Our target is a cyclophilin-like domain-containing protein from Actinomycetes, and the sequence here may be just one domain of it. The site is a stretch of beta strands and neighbouring loops, where aromatic and aliphatic side chains lie among charged ones.

Here is the target: MHDTPIHLIIGDDIVGATVWDTPTGRDLLDRLPVTLTFADFGGQEKVARLDGGLTMEGMPSGDDPEVGDLGYYAPNGVVVLYTGEVGFWNGIARIGRMEGDLSVITEHHDDFTVTIERAG

And here is our starting binder, a nanobody: QVQLQESGGGSVQAGGSLRLSCVASGSNFRSLAMDWYRQAPGKQRELVAGILSPSFIEYGDFVKGRFTISRDNAKNTVYLQMDSLKPEDTAVYYCAAFRTLYREGNPDYWGHGTQVTVSS

Co-folded model of the target and the binder:
């Protein structure tokens, strides 16, 4: 079982990312491709609701994500693009990592649409 | 410190409409998740609506399409448009805010409330 490369497609831009081989990450991969609308919260995270939610079975009860992480916050059922520090919270799953220059993501201060798909 | 000030409450006949406003000061408004709660006499305070952005809105089950929450980040203001009002909607309506998306416990900030009275 491997980490899985994915693309975050935002208009004409593509951000590469990797989904790690975790129960929550595998559940996300089974939903792809998906198009979600992300909202900014304070510049530190971009959040999008995912209908039906993802399993947390087999995951730690919480986590402290790093800047650049792809995550899931189970109590709200949201996929998260971490662009700043948020600290440790129960219900956070770290499920992957975005690659390269994140300015395409961090420059959005209002809602924006992302299509998430496997890269290969 | 964040301060929240509600306005727009009053008396209206059943079937009527009111628009509540809540102005926030003392913090970056984009860093606040904004809610409306209500409390009728003898009842516990309950969530009416919450908003992060136009694509990230939540309503209490009793709303059933009658109320609309919105926010204007340029004016540091959140609104609650209440249509098709019923006598059961009579309550004090409170603006509230969270500094994080991680909804453990009570809101970080509360307004002092505005009375809404709906007569038959």

Residues are numbered sequentially along each chain, without an antibody numbering scheme. All the structures and effects are computed, so each verdict comes from a prediction and none from an experiment.

At the outset, the binder's CDR1 lies by target G42, H109 and D110. CDR2 runs past target T37, F41, V47, R49 and D111, while CDR3 reaches toward target E45, Y73 and W89. Each mutant is made from the best design so far and compared with it.

We begin with E58D in CDR2, where the glutamate only grazes target R49. The mutant is predicted to bind better. The aspartate forms a salt bridge with R49, probably because the shorter side chain holds its charge at a more suitable distance. We keep D58.

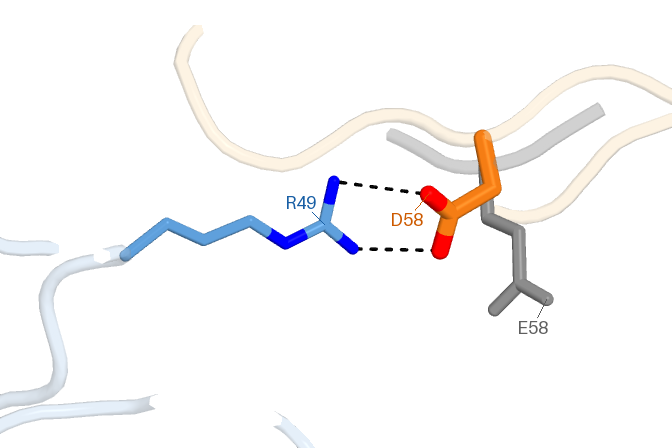
E58D beside target R49, with the old side chain gray, the new one orange and target residues blue, as in all the close-ups. These views use one predicted model apiece and draw its polar contacts as dashes; only those that persist from model to model count as bonds in the text.

Next is L101M in CDR3. The leucine rests against target F41, E45 and V47, and its backbone hydrogen bonds to target N76. The substitution is predicted to be harmless, with no clear gain. Methionine keeps those nonpolar contacts and adds target Y73 but loses the hydrogen bond, which may be an even trade. Leucine stays.

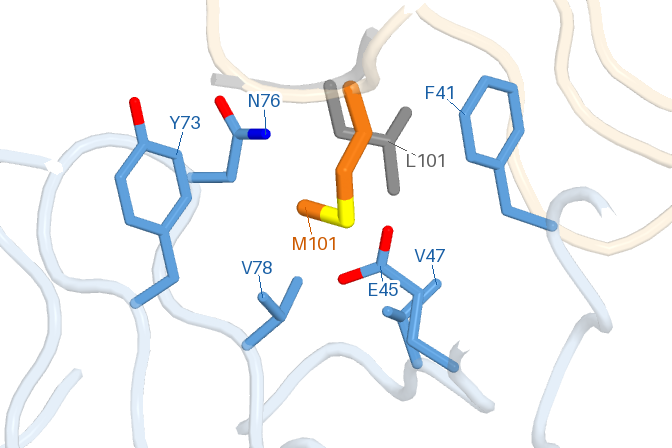
L101M among target F41, E45, V47, Y73, N76 and V78.

Now consider R30M+S31F+L52V. In CDR1, R30 makes a salt bridge with target D110 and hydrogen bonds to the backbones of G42 and H109, while S31 brushes target F41 and G42. In CDR2, L52 leans on F41. The modelled interaction gets much weaker. Neither M30 nor F31 holds a contact, and V52 leaves F41. The binder shifts toward target P75, and its S53 and S55 lose their hydrogen bonds to D111. Several anchors go together, so we cannot blame any one substitution.

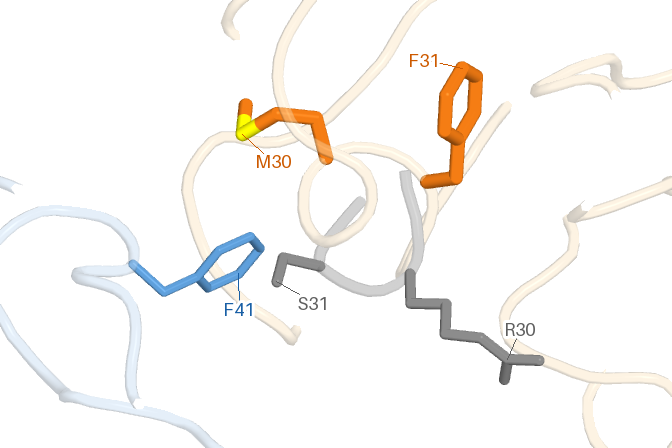
R30M and S31F near target F41, with the old binder laid onto the new pose.

P54S changes a CDR2 proline that only skims target D111. The predicted effect is negative. Serine skims D111 too, so the contacts offer no explanation. Perhaps proline's rigid ring helps shape the turn between the binder's S53 and S55.

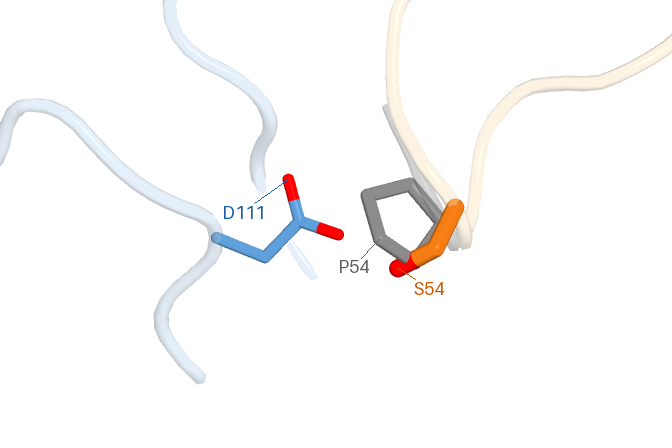
P54S next to target D111.

P54Y+F56I+F98W changes that proline again, along with F56, which lies across target A39, V47, R49 and V78, and CDR3's F98, which grazes target F41. This mutant is predicted to bind worse. Y54 and W98 find no lasting partner, and I56 retains only V47. Elsewhere, binder R30, L52 and S53 lose contacts with target G42, F41 and D111, respectively. Isoleucine probably cannot cover what the flat ring did, though the other substitutions may contribute.

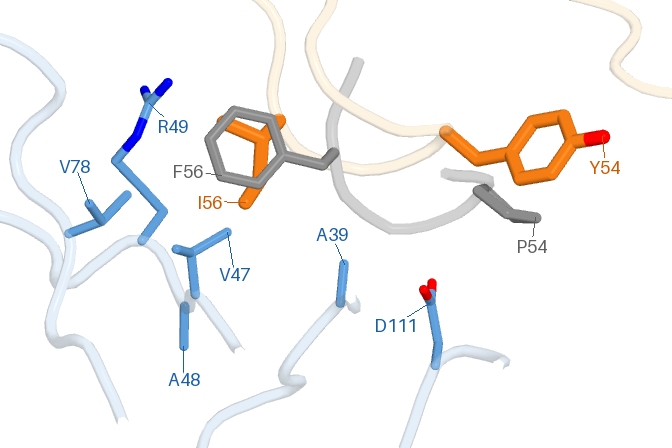
F56I and P54Y with target A39, V47, A48, R49, V78 and D111.

Take L32G+P54V+Y102F. L32 in CDR1 and P54 make only glancing contacts, with target F41 and D111. Y102 in CDR3 sits among target Y73, V86, W89 and I92 and hydrogen bonds to E45 and Y82. The combination is predicted to be very harmful. The binder cannot be placed reliably, so there are no new contacts to read. Losing the tyrosine hydroxyl could matter, as could altering the shape of the other loops.

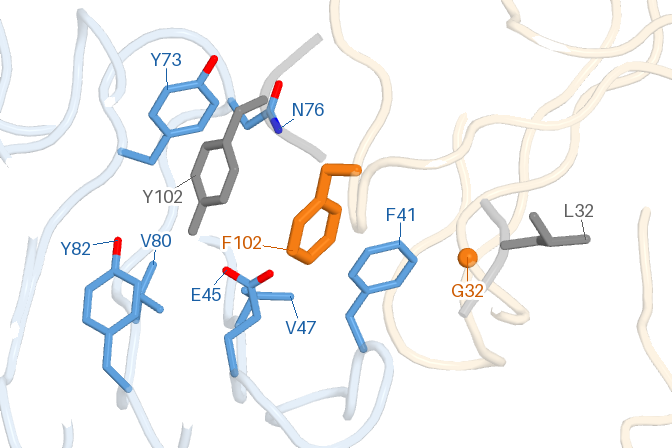
Y102F and L32G, laid onto the earlier design's pose, with target F41, E45, V47, Y73, N76, V80 and Y82.

L32Y on its own puts a large aromatic in place of the leucine at the edge of target F41. The modelled interaction gets weaker. The tyrosine makes no sustained contact. Binder L101 picks up target Y73, but its backbone hydrogen bond to N76 goes, as does that of R30 to target G42. In these surroundings, the ring may nudge the loops out of position.

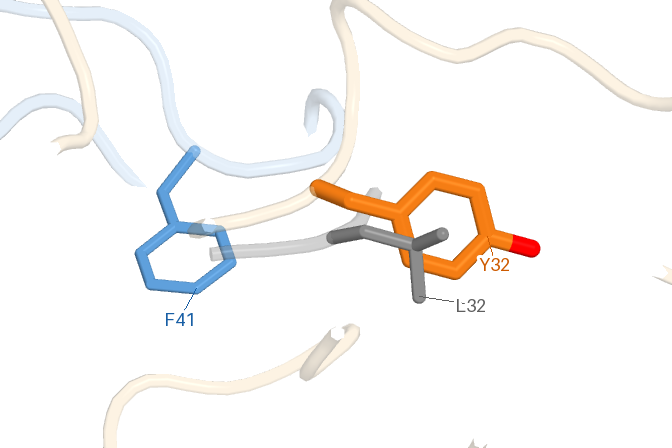
L32Y near target F41.

We move to S31T+L101M+R103N. S31 brushes target F41 and G42, L101 meets target F41, E45, V47 and N76, and R103 in CDR3 has no regular partner. Here the predicted effect is positive. T31 settles against G42 and takes over the backbone hydrogen bond from R30. M101 spans target F41, V47, Y73 and V78, while N103 stays clear of the target. Since methionine alone made little difference, the gain probably involves the other substitutions or the combination. All three go forward.

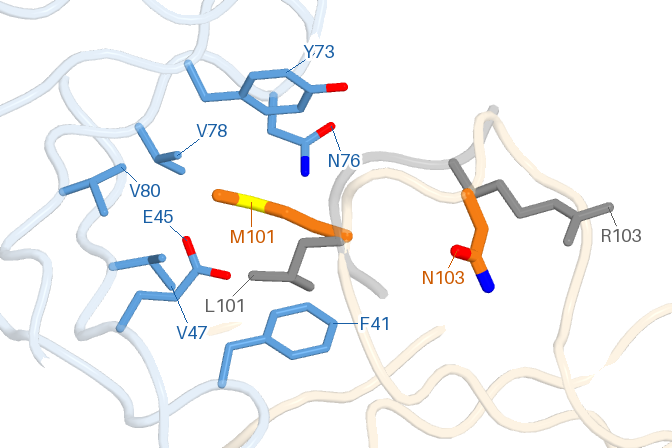
L101M and R103N with target F41, E45, V47, Y73, N76, V78 and V80.

Y102S replaces the tyrosine that sits among target Y73, V86, W89 and I92 and bonds to E45 and Y82. The mutant is predicted to bind far worse. Serine still touches Y73 and W89, but the hydrogen bonds and the other contacts vanish, and binder M101 slips from target V78 toward N76. A hydroxyl alone is apparently not enough: the ring fills the space and carries that hydroxyl out to its partners.

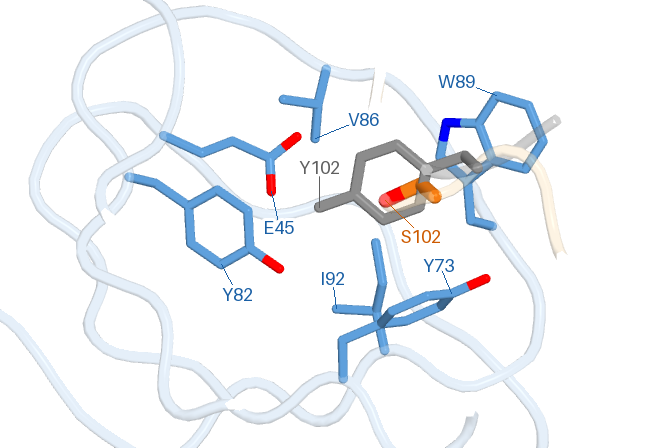
Y102S among target E45, Y73, Y82, V86, W89 and I92.

With L52P we change the CDR2 leucine that now covers target A39 and F41. The predicted effect is strongly negative, and no trustworthy binding arrangement emerges. Proline lacks leucine's reach and restricts the backbone, so it may both uncover F41 and distort the loop.

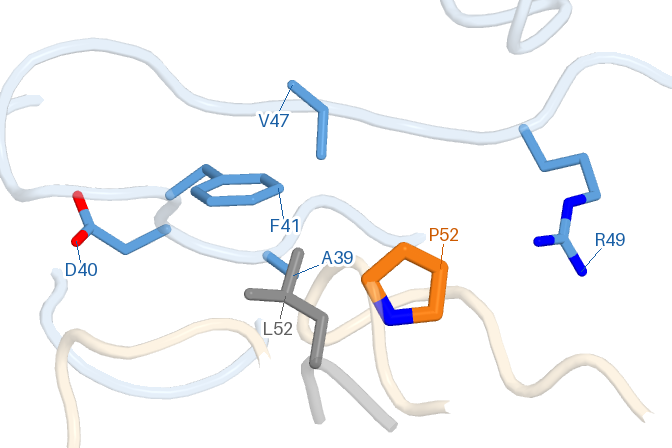
L52P, laid onto the earlier design's pose, with target A39, D40, F41, V47 and R49.

Then comes R30V+S53D+R99T. R30 engages target H109 and D110, S53 hydrogen bonds to target D111, and R99 in CDR3 lightly touches target F41 and G42. The modelled interaction gets far weaker, and the binder's position becomes uncertain. Charge is a plausible cause, since we remove two arginines and put an aspartate beside an acidic target loop, but the individual effects cannot be separated.

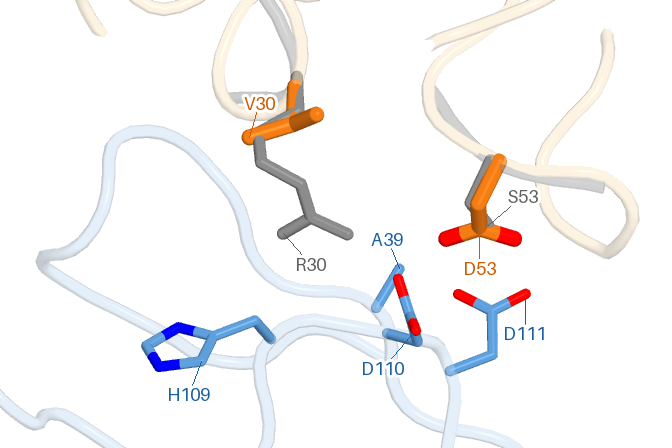
S53D and R30V, laid onto the earlier design's pose, with target A39, H109, D110 and D111.

In L32Y+F98V+N106Q, neither L32 nor CDR3's N106 currently has a stable target contact, and F98 just grazes target F41. The set is predicted to be helpful. The new residues touch no more than the old ones, although binder N103 now rests on target W89. The contacts do little to explain this result. L32Y was unfavorable alone in an earlier design, so its effect may depend on its neighbours, or the other substitutions may outweigh it. This mutant becomes the best design so far.

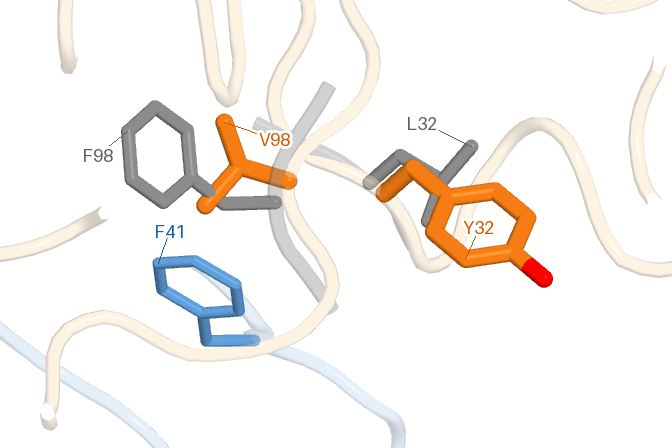
F98V and L32Y near target F41.

M101I exchanges the methionine spanning target F41, V47, Y73 and V78 for another hydrophobic residue. It is predicted to bind worse. Isoleucine holds F41 and Y73 but lets go of both valines. Leucine and methionine each reached V47, so branching right next to the backbone seems to be a poor fit here.

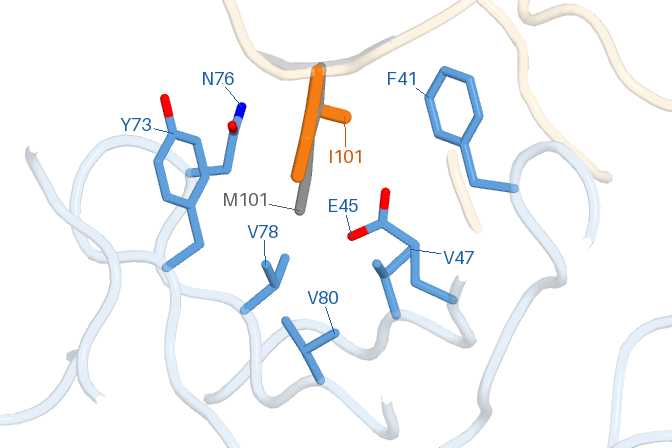
M101I among target F41, E45, V47, Y73, N76, V78 and V80.

F56L+D58E+M101I pairs that substitution with two in CDR2, where F56 covers target A39, V47, R49 and V78 and D58 forms the salt bridge with R49. The modelled interaction gets much weaker. L56 touches only R49, E58 loses the bridge, and I101 again misses the valines. Binder T31 also loses its hydrogen bond to target G42. These conservative-looking changes leave V47 and V78 without either of their partners, which may be why the predicted loss exceeds that of M101I alone.

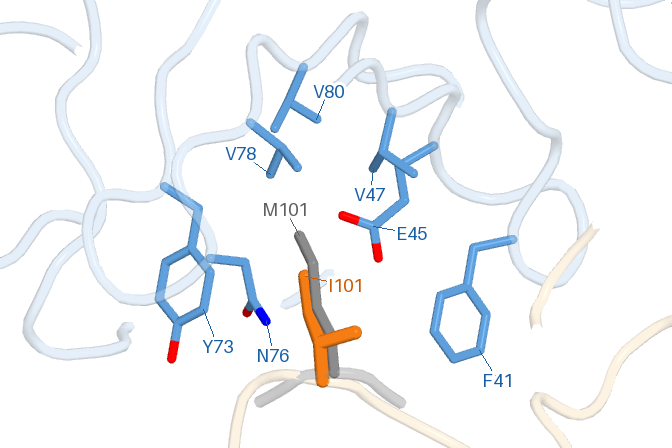
The M101I substitution of this mutant, with target F41, E45, V47, Y73, N76, V78 and V80.

Turn to T31I+P54K+S55E. T31 is bonded to the backbone of target G42, P54 skims target D111, and S55 touches target T37 while hydrogen bonding to D111 through both side chain and backbone. The combination is predicted to be harmful. I31 preserves the G42 contacts, and K54 makes no salt bridge. E55 keeps the backbone bond but loses the side-chain one and brings a negative charge against D111. That may be the cost, as may losing the proline.

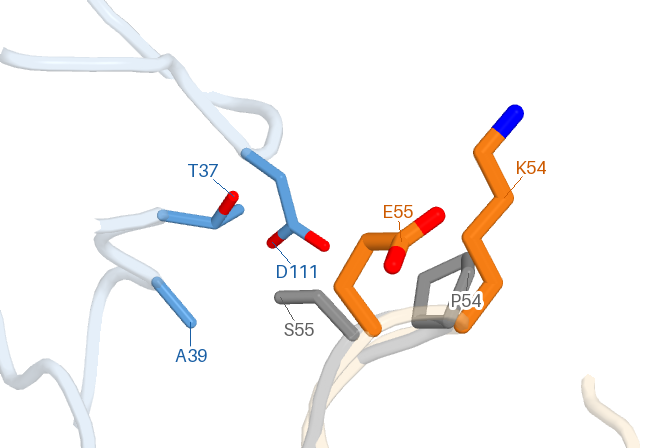
S55E and P54K with target T37, A39 and D111.

L52Y swaps the leucine over target A39 and F41 for a ring. The predicted effect is negative, and large. Tyrosine touches F41 but not A39, binder T31 loses its bond to target G42, and binder M101 leaves target V47. The extra bulk probably props the surfaces apart.

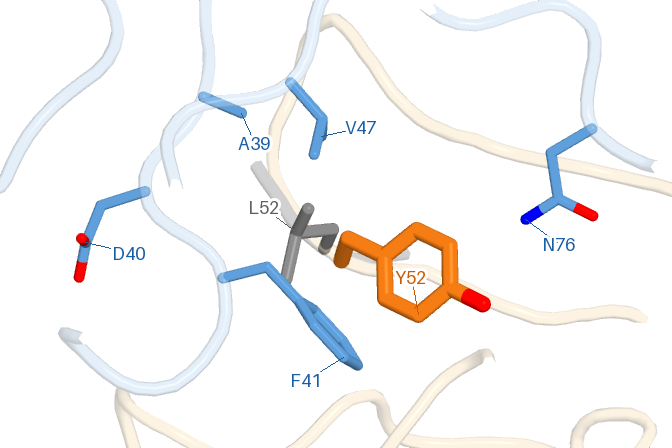
L52Y with target A39, D40, F41, V47 and N76.

L52T+S55N+N103Y alters the same leucine, the serine bonded to target D111, and the asparagine resting on target W89. This mutant is predicted to bind much worse, and its placement is too uncertain to assign contacts. A small polar threonine would be a poor cover for target F41, but any of the substitutions could be responsible.

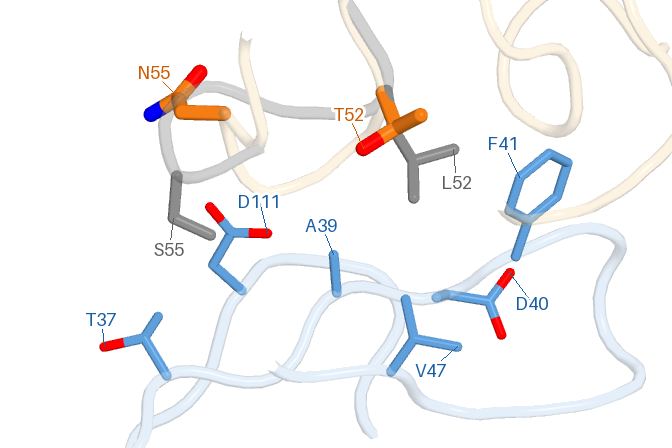
L52T and S55N, laid onto the earlier design's pose, with target T37, A39, D40, F41, V47 and D111.

N103D gives the residue beside target W89 a negative charge. The modelled interaction is essentially unchanged. Aspartate has nearly the same shape and keeps the W89 contact, which suggests that charge matters little here. Binder R30 loses its hydrogen bond to target H109 at no evident cost. We stay with asparagine.

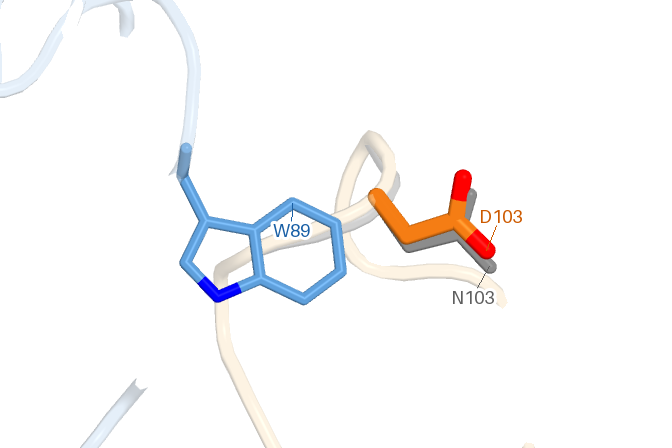
N103D beside target W89.

In T31G+D58S+Y102F, the old residues supply the backbone bond to target G42, the salt bridge to target R49, and the bonds to target E45 and Y82. The predicted effect is strongly negative. G31 and S58 hardly reach their partners. F102 keeps the ring contacts and gains a backbone hydrogen bond to target Y73, but has no hydroxyl for E45 and Y82. Binder M101 also leaves target Y73 and V78. Polar links disappear from all three loops, and the cost is probably shared.

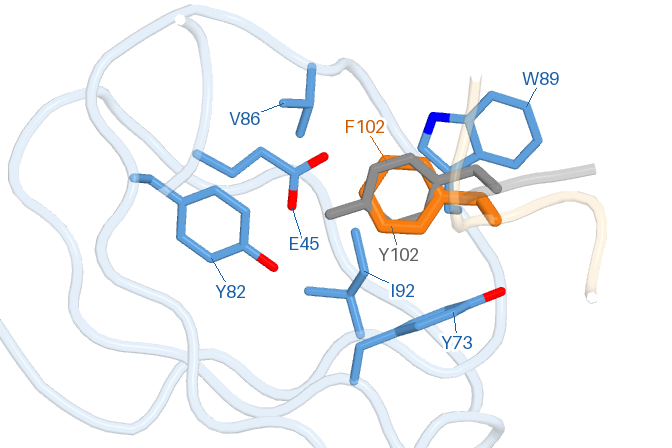
The Y102F substitution of this mutant, among target E45, Y73, Y82, V86, W89 and I92.

The best design overall therefore carries S31T+L32Y+E58D+F98V+L101M+R103N+N106Q. It is predicted to bind far better than the start, with a confidently modelled interface.

Its sequence is: QVQLQESGGGSVQAGGSLRLSCVASGSNFRTYAMDWYRQAPGKQRELVAGILSPSFIDYGDFVKGRFTISRDNAKNTVYLQMDSLKPEDTAVYYCAAVRTMYNEGQPDYWGHGTQVTVSS

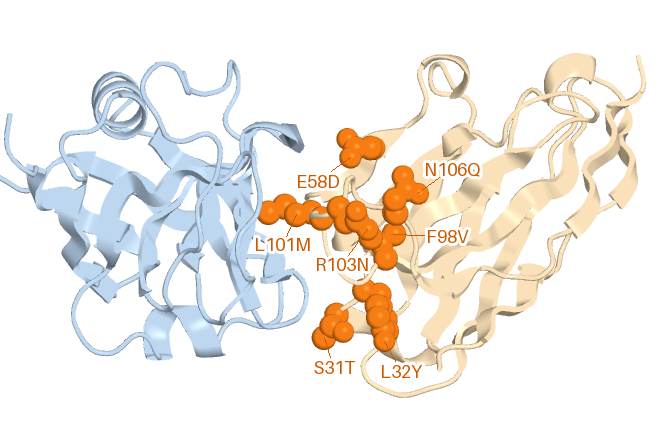
The whole final complex, with the target pale blue, the binder pale orange and the side chains that differ from the start as orange spheres.

So what does this target want? The predictions favor a closely fitted hydrophobic centre over target A39, F41, V47 and V78, supplied by leucine at binder position 52, phenylalanine at 56, and methionine or leucine at 101. Beside it, they favor tyrosine at 102, with its ring among target Y73, V86, W89 and I92 and its hydroxyl reaching E45 and Y82.

Around the rim, they favor aspartate at binder position 58 for target R49, and proline at 54. The best designs also have arginine at 30 for target D110, threonine at 31 against target G42, and serines at 53 and 55 for target D111, although those positions were only changed in combinations. Position 103 accepts asparagine or aspartate.

The predictions argue against proline or tyrosine at 52, isoleucine at 101 and a small residue at 102. More tentatively, they discourage aliphatic replacements at 56 and acidic side chains facing target D111.